# Fitting a nanobody to a Rhodococcus SHSP domain

Let's begin with the surface our nanobody covers: a patch of beta strands and adjoining loops, mixing hydrophobic and charged side chains, on an SHSP domain-containing protein from Rhodococcus. Every structure and binding outcome here is a computed prediction, and none is measured.

Here is the target: MAWPIGRHADMAQSDPFRIWDSWTPPVTVEETADSYVVEAEVPGVPRENIDVNLSGNELSIEGEITERKRVGLIRHQTRRTGQFRYRATLPGEVDGDKVAALLENGMLRVEIGKAEAARARRIEITSG

And here is the starting nanobody: DVQLVESGGGLVHPGGSLRLSCAASGRTSSVKGMGWFRQAPGKDREFVAAIGWGGGITYYADSVQGRFTISRDNDKNSVYLQMNSLKPEDTAVYYCAATRRILLSDNEKDYDYWGRGTQVTVSS

The predicted pose of the binder on its target:
């Protein structure tokens, strides 16, 4: 339920020639026993133009497709360019130190480890 | 700081196998990924493989895809490189490296910590 959370669908411009609004890449979120795995389609985006951050249990993926220099007037555009954003609050507790990402063939894959709070409490009970 | 210690290198005939190990110690909580690079005599250091924290994300250089497998033991803060079907061109010093960056990379400049290396020699 509620995946993904589109937080950037505000102040939509009515001007049909404006393309400055951010776009949200297509995303799959998978939950395994120990992790969340997030895959985002970001074609043509170089690694240096992508930021992946995890704050608490909020994942953010942000970036930009760099516009090439143009001398003409854009007459038609269905290609998504410019800034993109994806933000989600993961449903469970996560370990902010157990996160990694890889960009390959236009697919960004992020793995986020679940928190070990229950494991830490079990250790306290059994140590002695 | 993070310290990385490689082991498992040695001499092997072509077609043979070796398993490299890299143990991480120190302030390892900041590590987001680990990998292997190698440097043959007279050549630039090159990327071999990388694995993310948790072991679900792996990345291989084209030259080793299908022959090498990187894996991780979270309990021992260790990363392994299983090298099968070894060729003379795999002869190199293999370096373990660790990165604090979430987005894994094949660029050595993105790795913050490095081991001293272990020699792998593939020869008759």

Numbering runs sequentially along each chain, without an antibody scheme. Each round changes the best nanobody so far, which we call the baseline.

## 1. Positions 30 and 33

In CDR1, we change serine 30 to glycine and glycine 33 to alanine. Neither original residue holds a steady contact. The design ranks better, and both changes enter the baseline. Gly30 only grazes target Asp97, and Ala33 makes no lasting contact, so any benefit may come through loop shape.

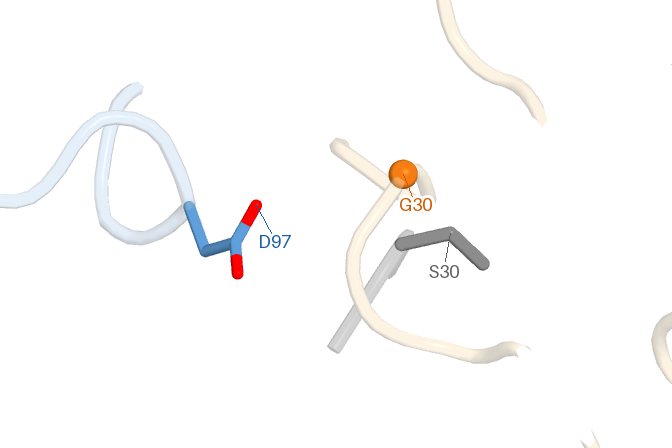
Serine 30 to glycine beside target Asp97, with old side chains gray, new ones orange and target residues blue. Throughout, dashed lines are the polar contacts of just the one model drawn; the text follows the consensus of the predictions, so the two can differ.

## 2. Positions 30 and 103

Now we take glycine 30 to serine and leucine 103 to alanine. Gly30 brushes target Asp97, while Leu103, in CDR3, rests against target Arg47, Ile50, Ala101 and Leu102. The modelled interface deteriorates sharply, so the baseline stays. Alanine scarcely reaches target Ala101, and serine has no steady partner. Lost hydrophobic packing is the likeliest cause.

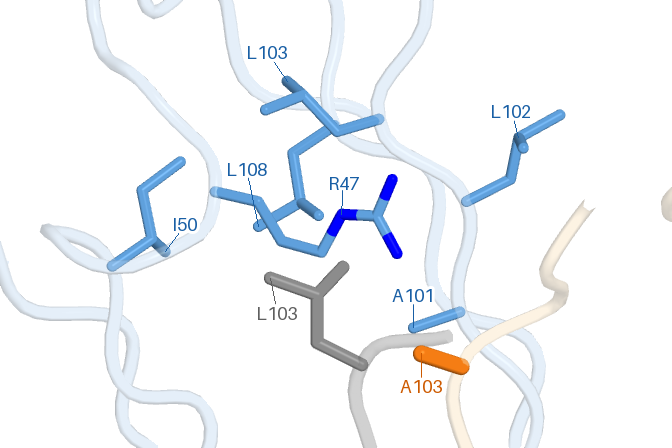
Leucine 103 to alanine, with target Arg47, Ile50 and Ala101.

## 3. Positions 53 and 102

Next come tryptophan 53 to lysine and isoleucine 102 to tryptophan. Trp53, in CDR2, lightly touches target Asp97 and Ala100. Ile102 lies against target Val52, Asn53, Val99 and Ala100, pairing backbones with Ala101. This design ranks far worse and is dropped. The model cannot place it reliably; perhaps tryptophan is too bulky at 102, though either change could be responsible.

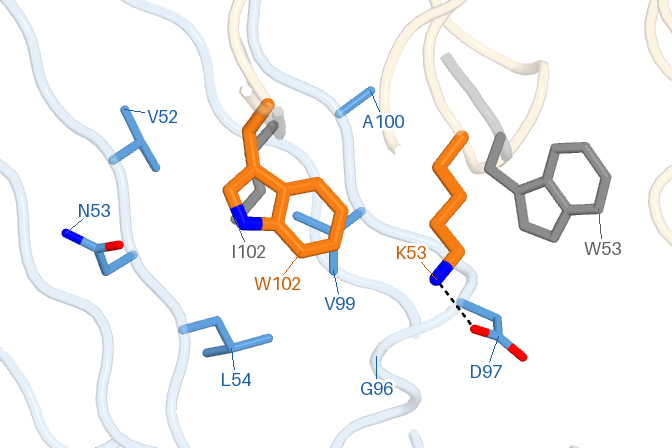
Isoleucine 102 to tryptophan and tryptophan 53 to lysine, with target Val52, Asp97 and Val99.

## 4. Positions 52 and 59

We change glycine 52 to aspartate and tyrosine 59 to histidine. Gly52 skims target Ala100; Tyr59 hydrogen-bonds to target Arg47 and leans on it and Leu102. By the model, this nanobody is far less likely to bind, and we discard it. No dependable pose emerges. A charge in tight quarters or a smaller ring might explain that.

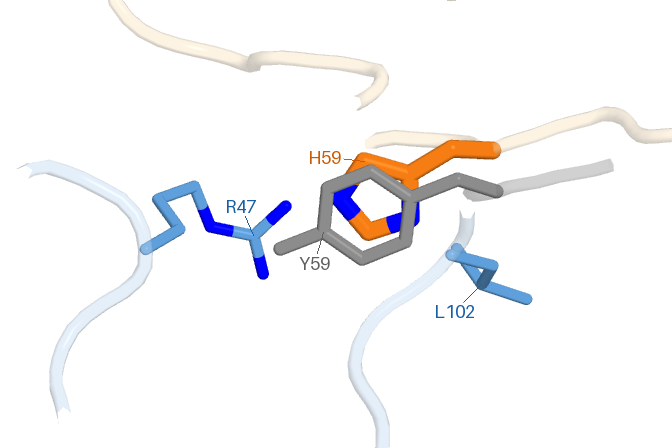
Tyrosine 59 to histidine, with target Arg47 and Leu102.

## 5. Positions 103 and 104

Consider leucine 103 to phenylalanine with leucine 104 to isoleucine. Leu103 sits by target Ile50, and Leu104 makes backbone hydrogen bonds to target Arg47 and Ala101. The modelled interface improves, giving a new baseline. Phe103 now reaches target Val52 and Leu108, while Ile104 keeps the Ala101 bond and covers target Leu102. Binder Trp53 also bonds to the backbone of target Lys98. Fuller packing may help, but we cannot separate the two changes.

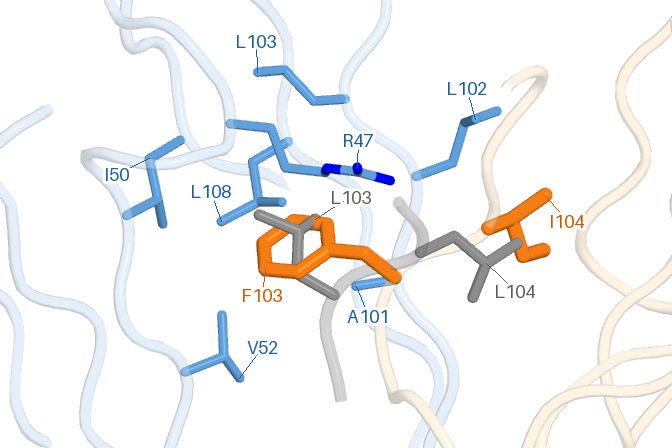
Leucine 103 to phenylalanine and leucine 104 to isoleucine, with target Val52, Leu102 and Leu108.

## 6. Positions 30 and 56

Here we try glycine 30 to serine and glycine 56 to arginine. Gly30 grazes target Asp97, and the Gly56 backbone bonds to target Arg109 and Glu111. The pair is predicted to be neutral, so the baseline stands. Arg56 forms salt bridges with target Asp34 and Glu111, while Ser30 finds no stable contact. Those bridges may only repay the cost of shedding water and losing backbone bonds.

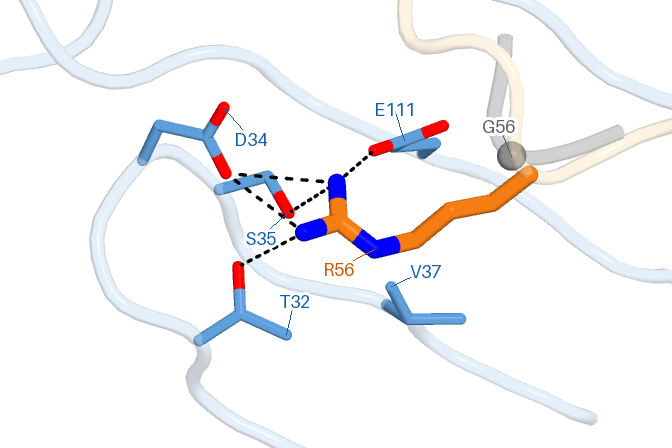
Glycine 56 to arginine, with target Thr32, Asp34 and Glu111.

## 7. Positions 32 and 59

What about lysine 32 to isoleucine and tyrosine 59 to phenylalanine? Lys32 contacts target Asp97 and Val99; Tyr59 contacts target Leu102 and Glu104. The design is predicted to bind much more weakly and is set aside. Phe59 keeps the same partners, but Ile32 trades target Asp97 for Ala100, and binder Ser29 loses its bond to that aspartate. This acidic loop plausibly prefers lysine, though the missing tyrosine hydroxyl may matter too.

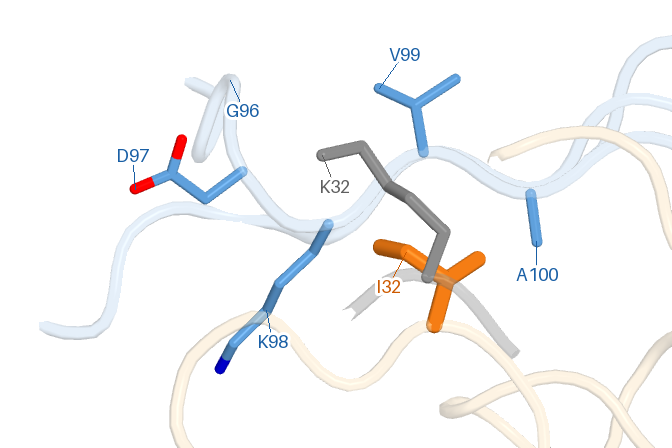
Lysine 32 to isoleucine, with target Asp97, Val99 and Ala100.

## 8. Positions 103 and 105

We change phenylalanine 103 to tyrosine and serine 105 to alanine. The ring touches target Ile50, Val52 and their neighbors, and the serine hydrogen-bonds to target Arg47. The result ranks worse and is not kept. Tyr103 loses target Ile50 and Val52, and Ala105 loses the hydrogen bond. A hydroxyl probably suits that greasy patch poorly.

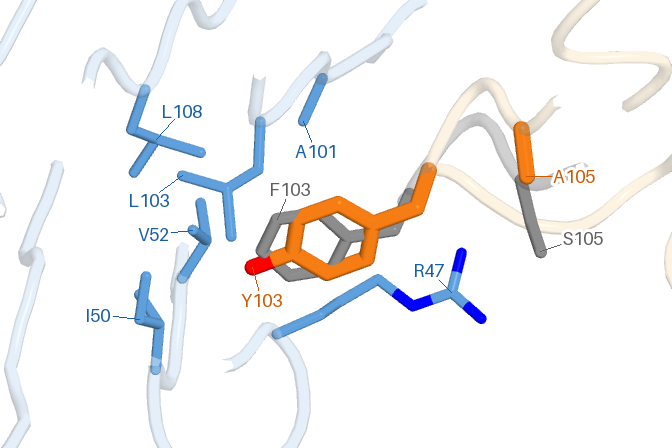
Phenylalanine 103 to tyrosine and serine 105 to alanine, with target Arg47, Ile50 and Val52.

## 9. Positions 54 and 103

Now take glycine 54 to serine and phenylalanine 103 to leucine. Gly54 just reaches target Glu111, while Phe103 spans target Arg47, Ile50, Val52, Ala101 and Leu108. This design is predicted to bind more tightly and becomes the baseline. Ser54 hydrogen-bonds to target Glu111, Leu103 keeps target Ile50, and binder Ile102 regains target Val52. Both the new bond and the roomier fit could contribute.

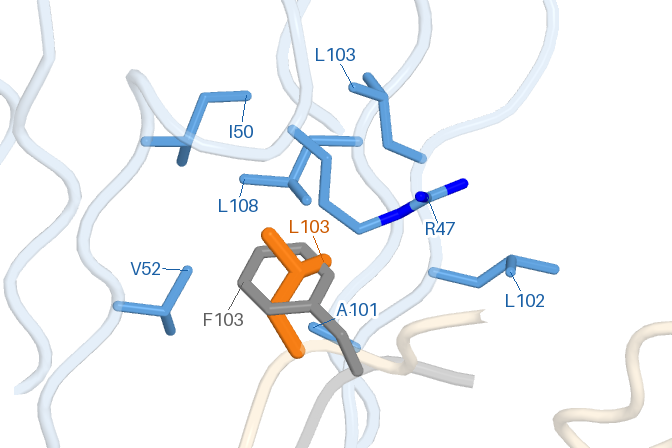
Phenylalanine 103 to leucine, with target Ile50, Val52 and Leu108.

## 10. Positions 54 and 103

We follow with serine 54 to threonine and leucine 103 to phenylalanine. Ser54 bonds to target Glu111, and Leu103 sits against target Ile50 and Leu102. The changes are predicted to be deleterious, so the baseline holds. Thr54 keeps the bond and Phe103 recovers its earlier contacts, but binder Trp53 and Lys32 each lose a bond to the target backbone. The added bulk may unsettle them.

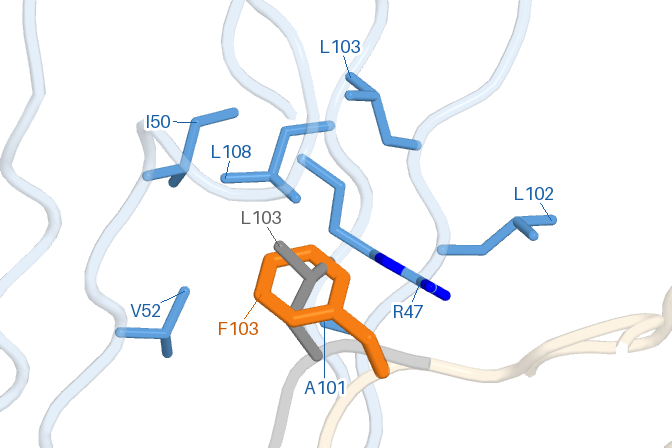
Leucine 103 to phenylalanine, with target Ile50, Val52 and Leu108.

## 11. Positions 102 and 105

This round brings isoleucine 102 to serine and serine 105 to aspartate. Ile102 covers target Val52, Asn53, Val99 and Ala100; Ser105 now only brushes target Arg47. The design ranks far worse, and we leave it. Asp105 gains a salt bridge to target Arg47, but Ser102 retains only target Val99 and its backbone bond. The charge pair apparently cannot replace hydrophobic packing.

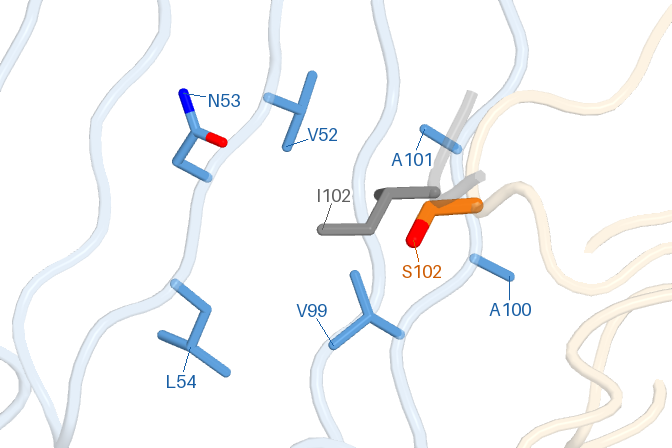
Isoleucine 102 to serine, with target Val52, Asn53 and Val99.

## 12. Positions 57 and 103

Next are isoleucine 57 to tyrosine and leucine 103 to asparagine. Ile57 lies across target Ala100, Ala101, Leu102 and Glu111, and Leu103 meets target Ile50. By the model, binding becomes much less likely, so neither change stays. With no trustworthy pose, we can only suspect crowding at 57 or a polar group in hydrophobic surroundings at 103.

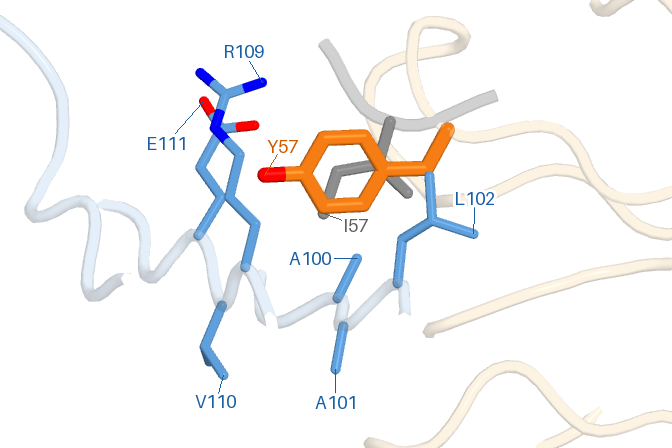
Isoleucine 57 to tyrosine, with target Ala100, Leu102 and Glu111.

## 13. Positions 59 and 103

We try tyrosine 59 to isoleucine and leucine 103 to valine. Both originals touch target Leu102, with Tyr59 also reaching target Glu104 and Leu103 reaching target Ile50. The modelled interface deteriorates greatly, and the baseline remains. Ile59 loses target Glu104, and Val103 loses target Ile50 and Leu102. Both side chains seem too short.

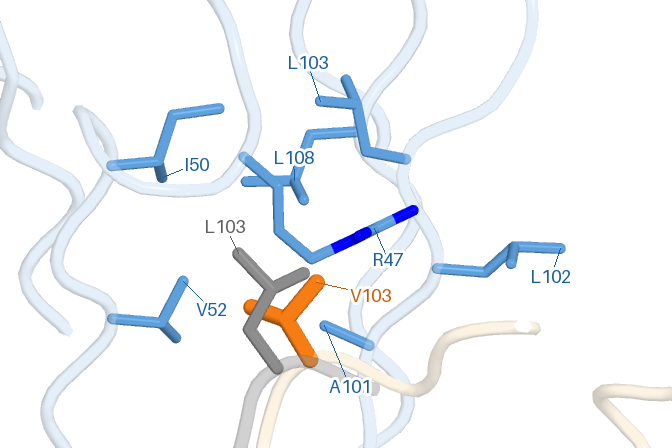
Leucine 103 to valine, with target Arg47, Ile50 and Leu102.

## 14. Positions 103 and 105

Consider leucine 103 to tyrosine with serine 105 to asparagine. Leu103 occupies its patch around target Ile50, and Ser105 grazes target Arg47. The pair is predicted to be strongly deleterious and is dropped. Asn105 adds no contact, and Tyr103 again misses target Ile50, which strengthens our suspicion of its hydroxyl.

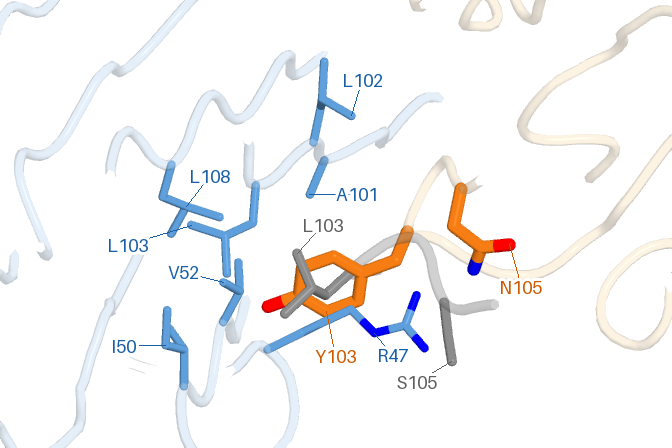
Leucine 103 to tyrosine and serine 105 to asparagine, with target Arg47, Ile50 and Leu108.

## 15. Positions 102 and 103

Now we swap isomers: isoleucine 102 to leucine and leucine 103 to isoleucine. The original pair covers the target from Val99 and Asn53 across to Ile50 and Leu102. The swap ranks far worse, so we keep the baseline. Binder Leu102 loses target Asn53 and Ala100, while Ile103 trades target Leu102 for Val52 and Leu108. These shifts hardly explain so large a drop, though side-chain branching may matter.

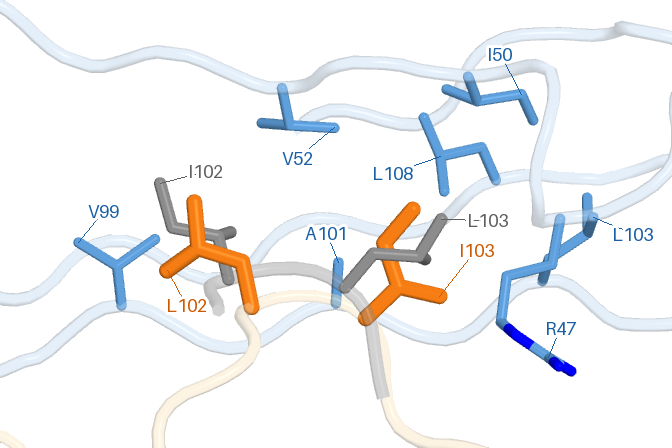
Leucine 103 to isoleucine and isoleucine 102 to leucine, with target Ile50, Val52 and Val99.

## 16. Positions 56 and 102

We change glycine 56 to tyrosine and isoleucine 102 to glycine. The Gly56 backbone bonds to target Arg109, and Ile102 nestles by target Val52 and Val99. The design is predicted to bind more weakly and is not adopted. Gly102 keeps only its backbone bond, while Tyr56 settles on target Val37 and Glu111, possibly offsetting some lost packing.

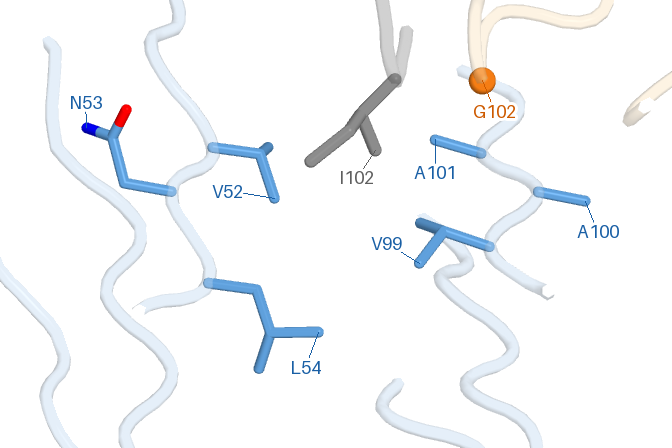
Isoleucine 102 to glycine, with target Val52, Val99 and Ala101.

## What this target wants

The best design comes from round 9 and ranks far better than the start, with a confidently predicted interface. It carries serine 30 to glycine, glycine 33 to alanine, glycine 54 to serine and leucine 104 to isoleucine.

Here is its sequence: DVQLVESGGGLVHPGGSLRLSCAASGRTSGVKAMGWFRQAPGKDREFVAAIGWSGGITYYADSVQGRFTISRDNDKNSVYLQMNSLKPEDTAVYYCAATRRILISDNEKDYDYWGRGTQVTVSS

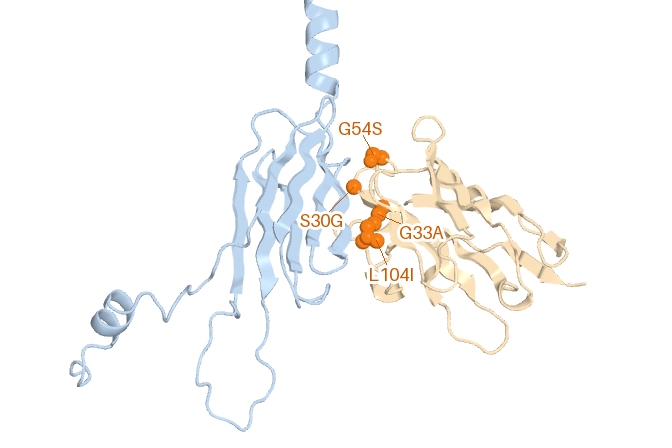
The whole final complex, with the target pale blue, the binder pale orange and side chains that differ from the start as orange spheres.

The predictions favor a hydrophobic CDR3 stretch of Ile102, Leu103 and Ile104, with backbone bonds to target Ala101 and side chains over target Ile50, Val52, Val99 and Leu102. Phenylalanine can also serve at binder position 103. In CDR2, they favor aromatic Trp53 and Tyr59 around aliphatic Ile57. Polar contacts ring this core: binder Ser29, Gly30 and Lys32 hold target Gly96 and Asp97, binder Ser54 meets target Glu111, and binder Asp106 pairs with target Arg47.

Because the changes come in pairs, individual blame is uncertain. Still, the predictions argue against small or polar residues at binder positions 102 and 103, swapping their branching, or giving up their packing for a salt bridge.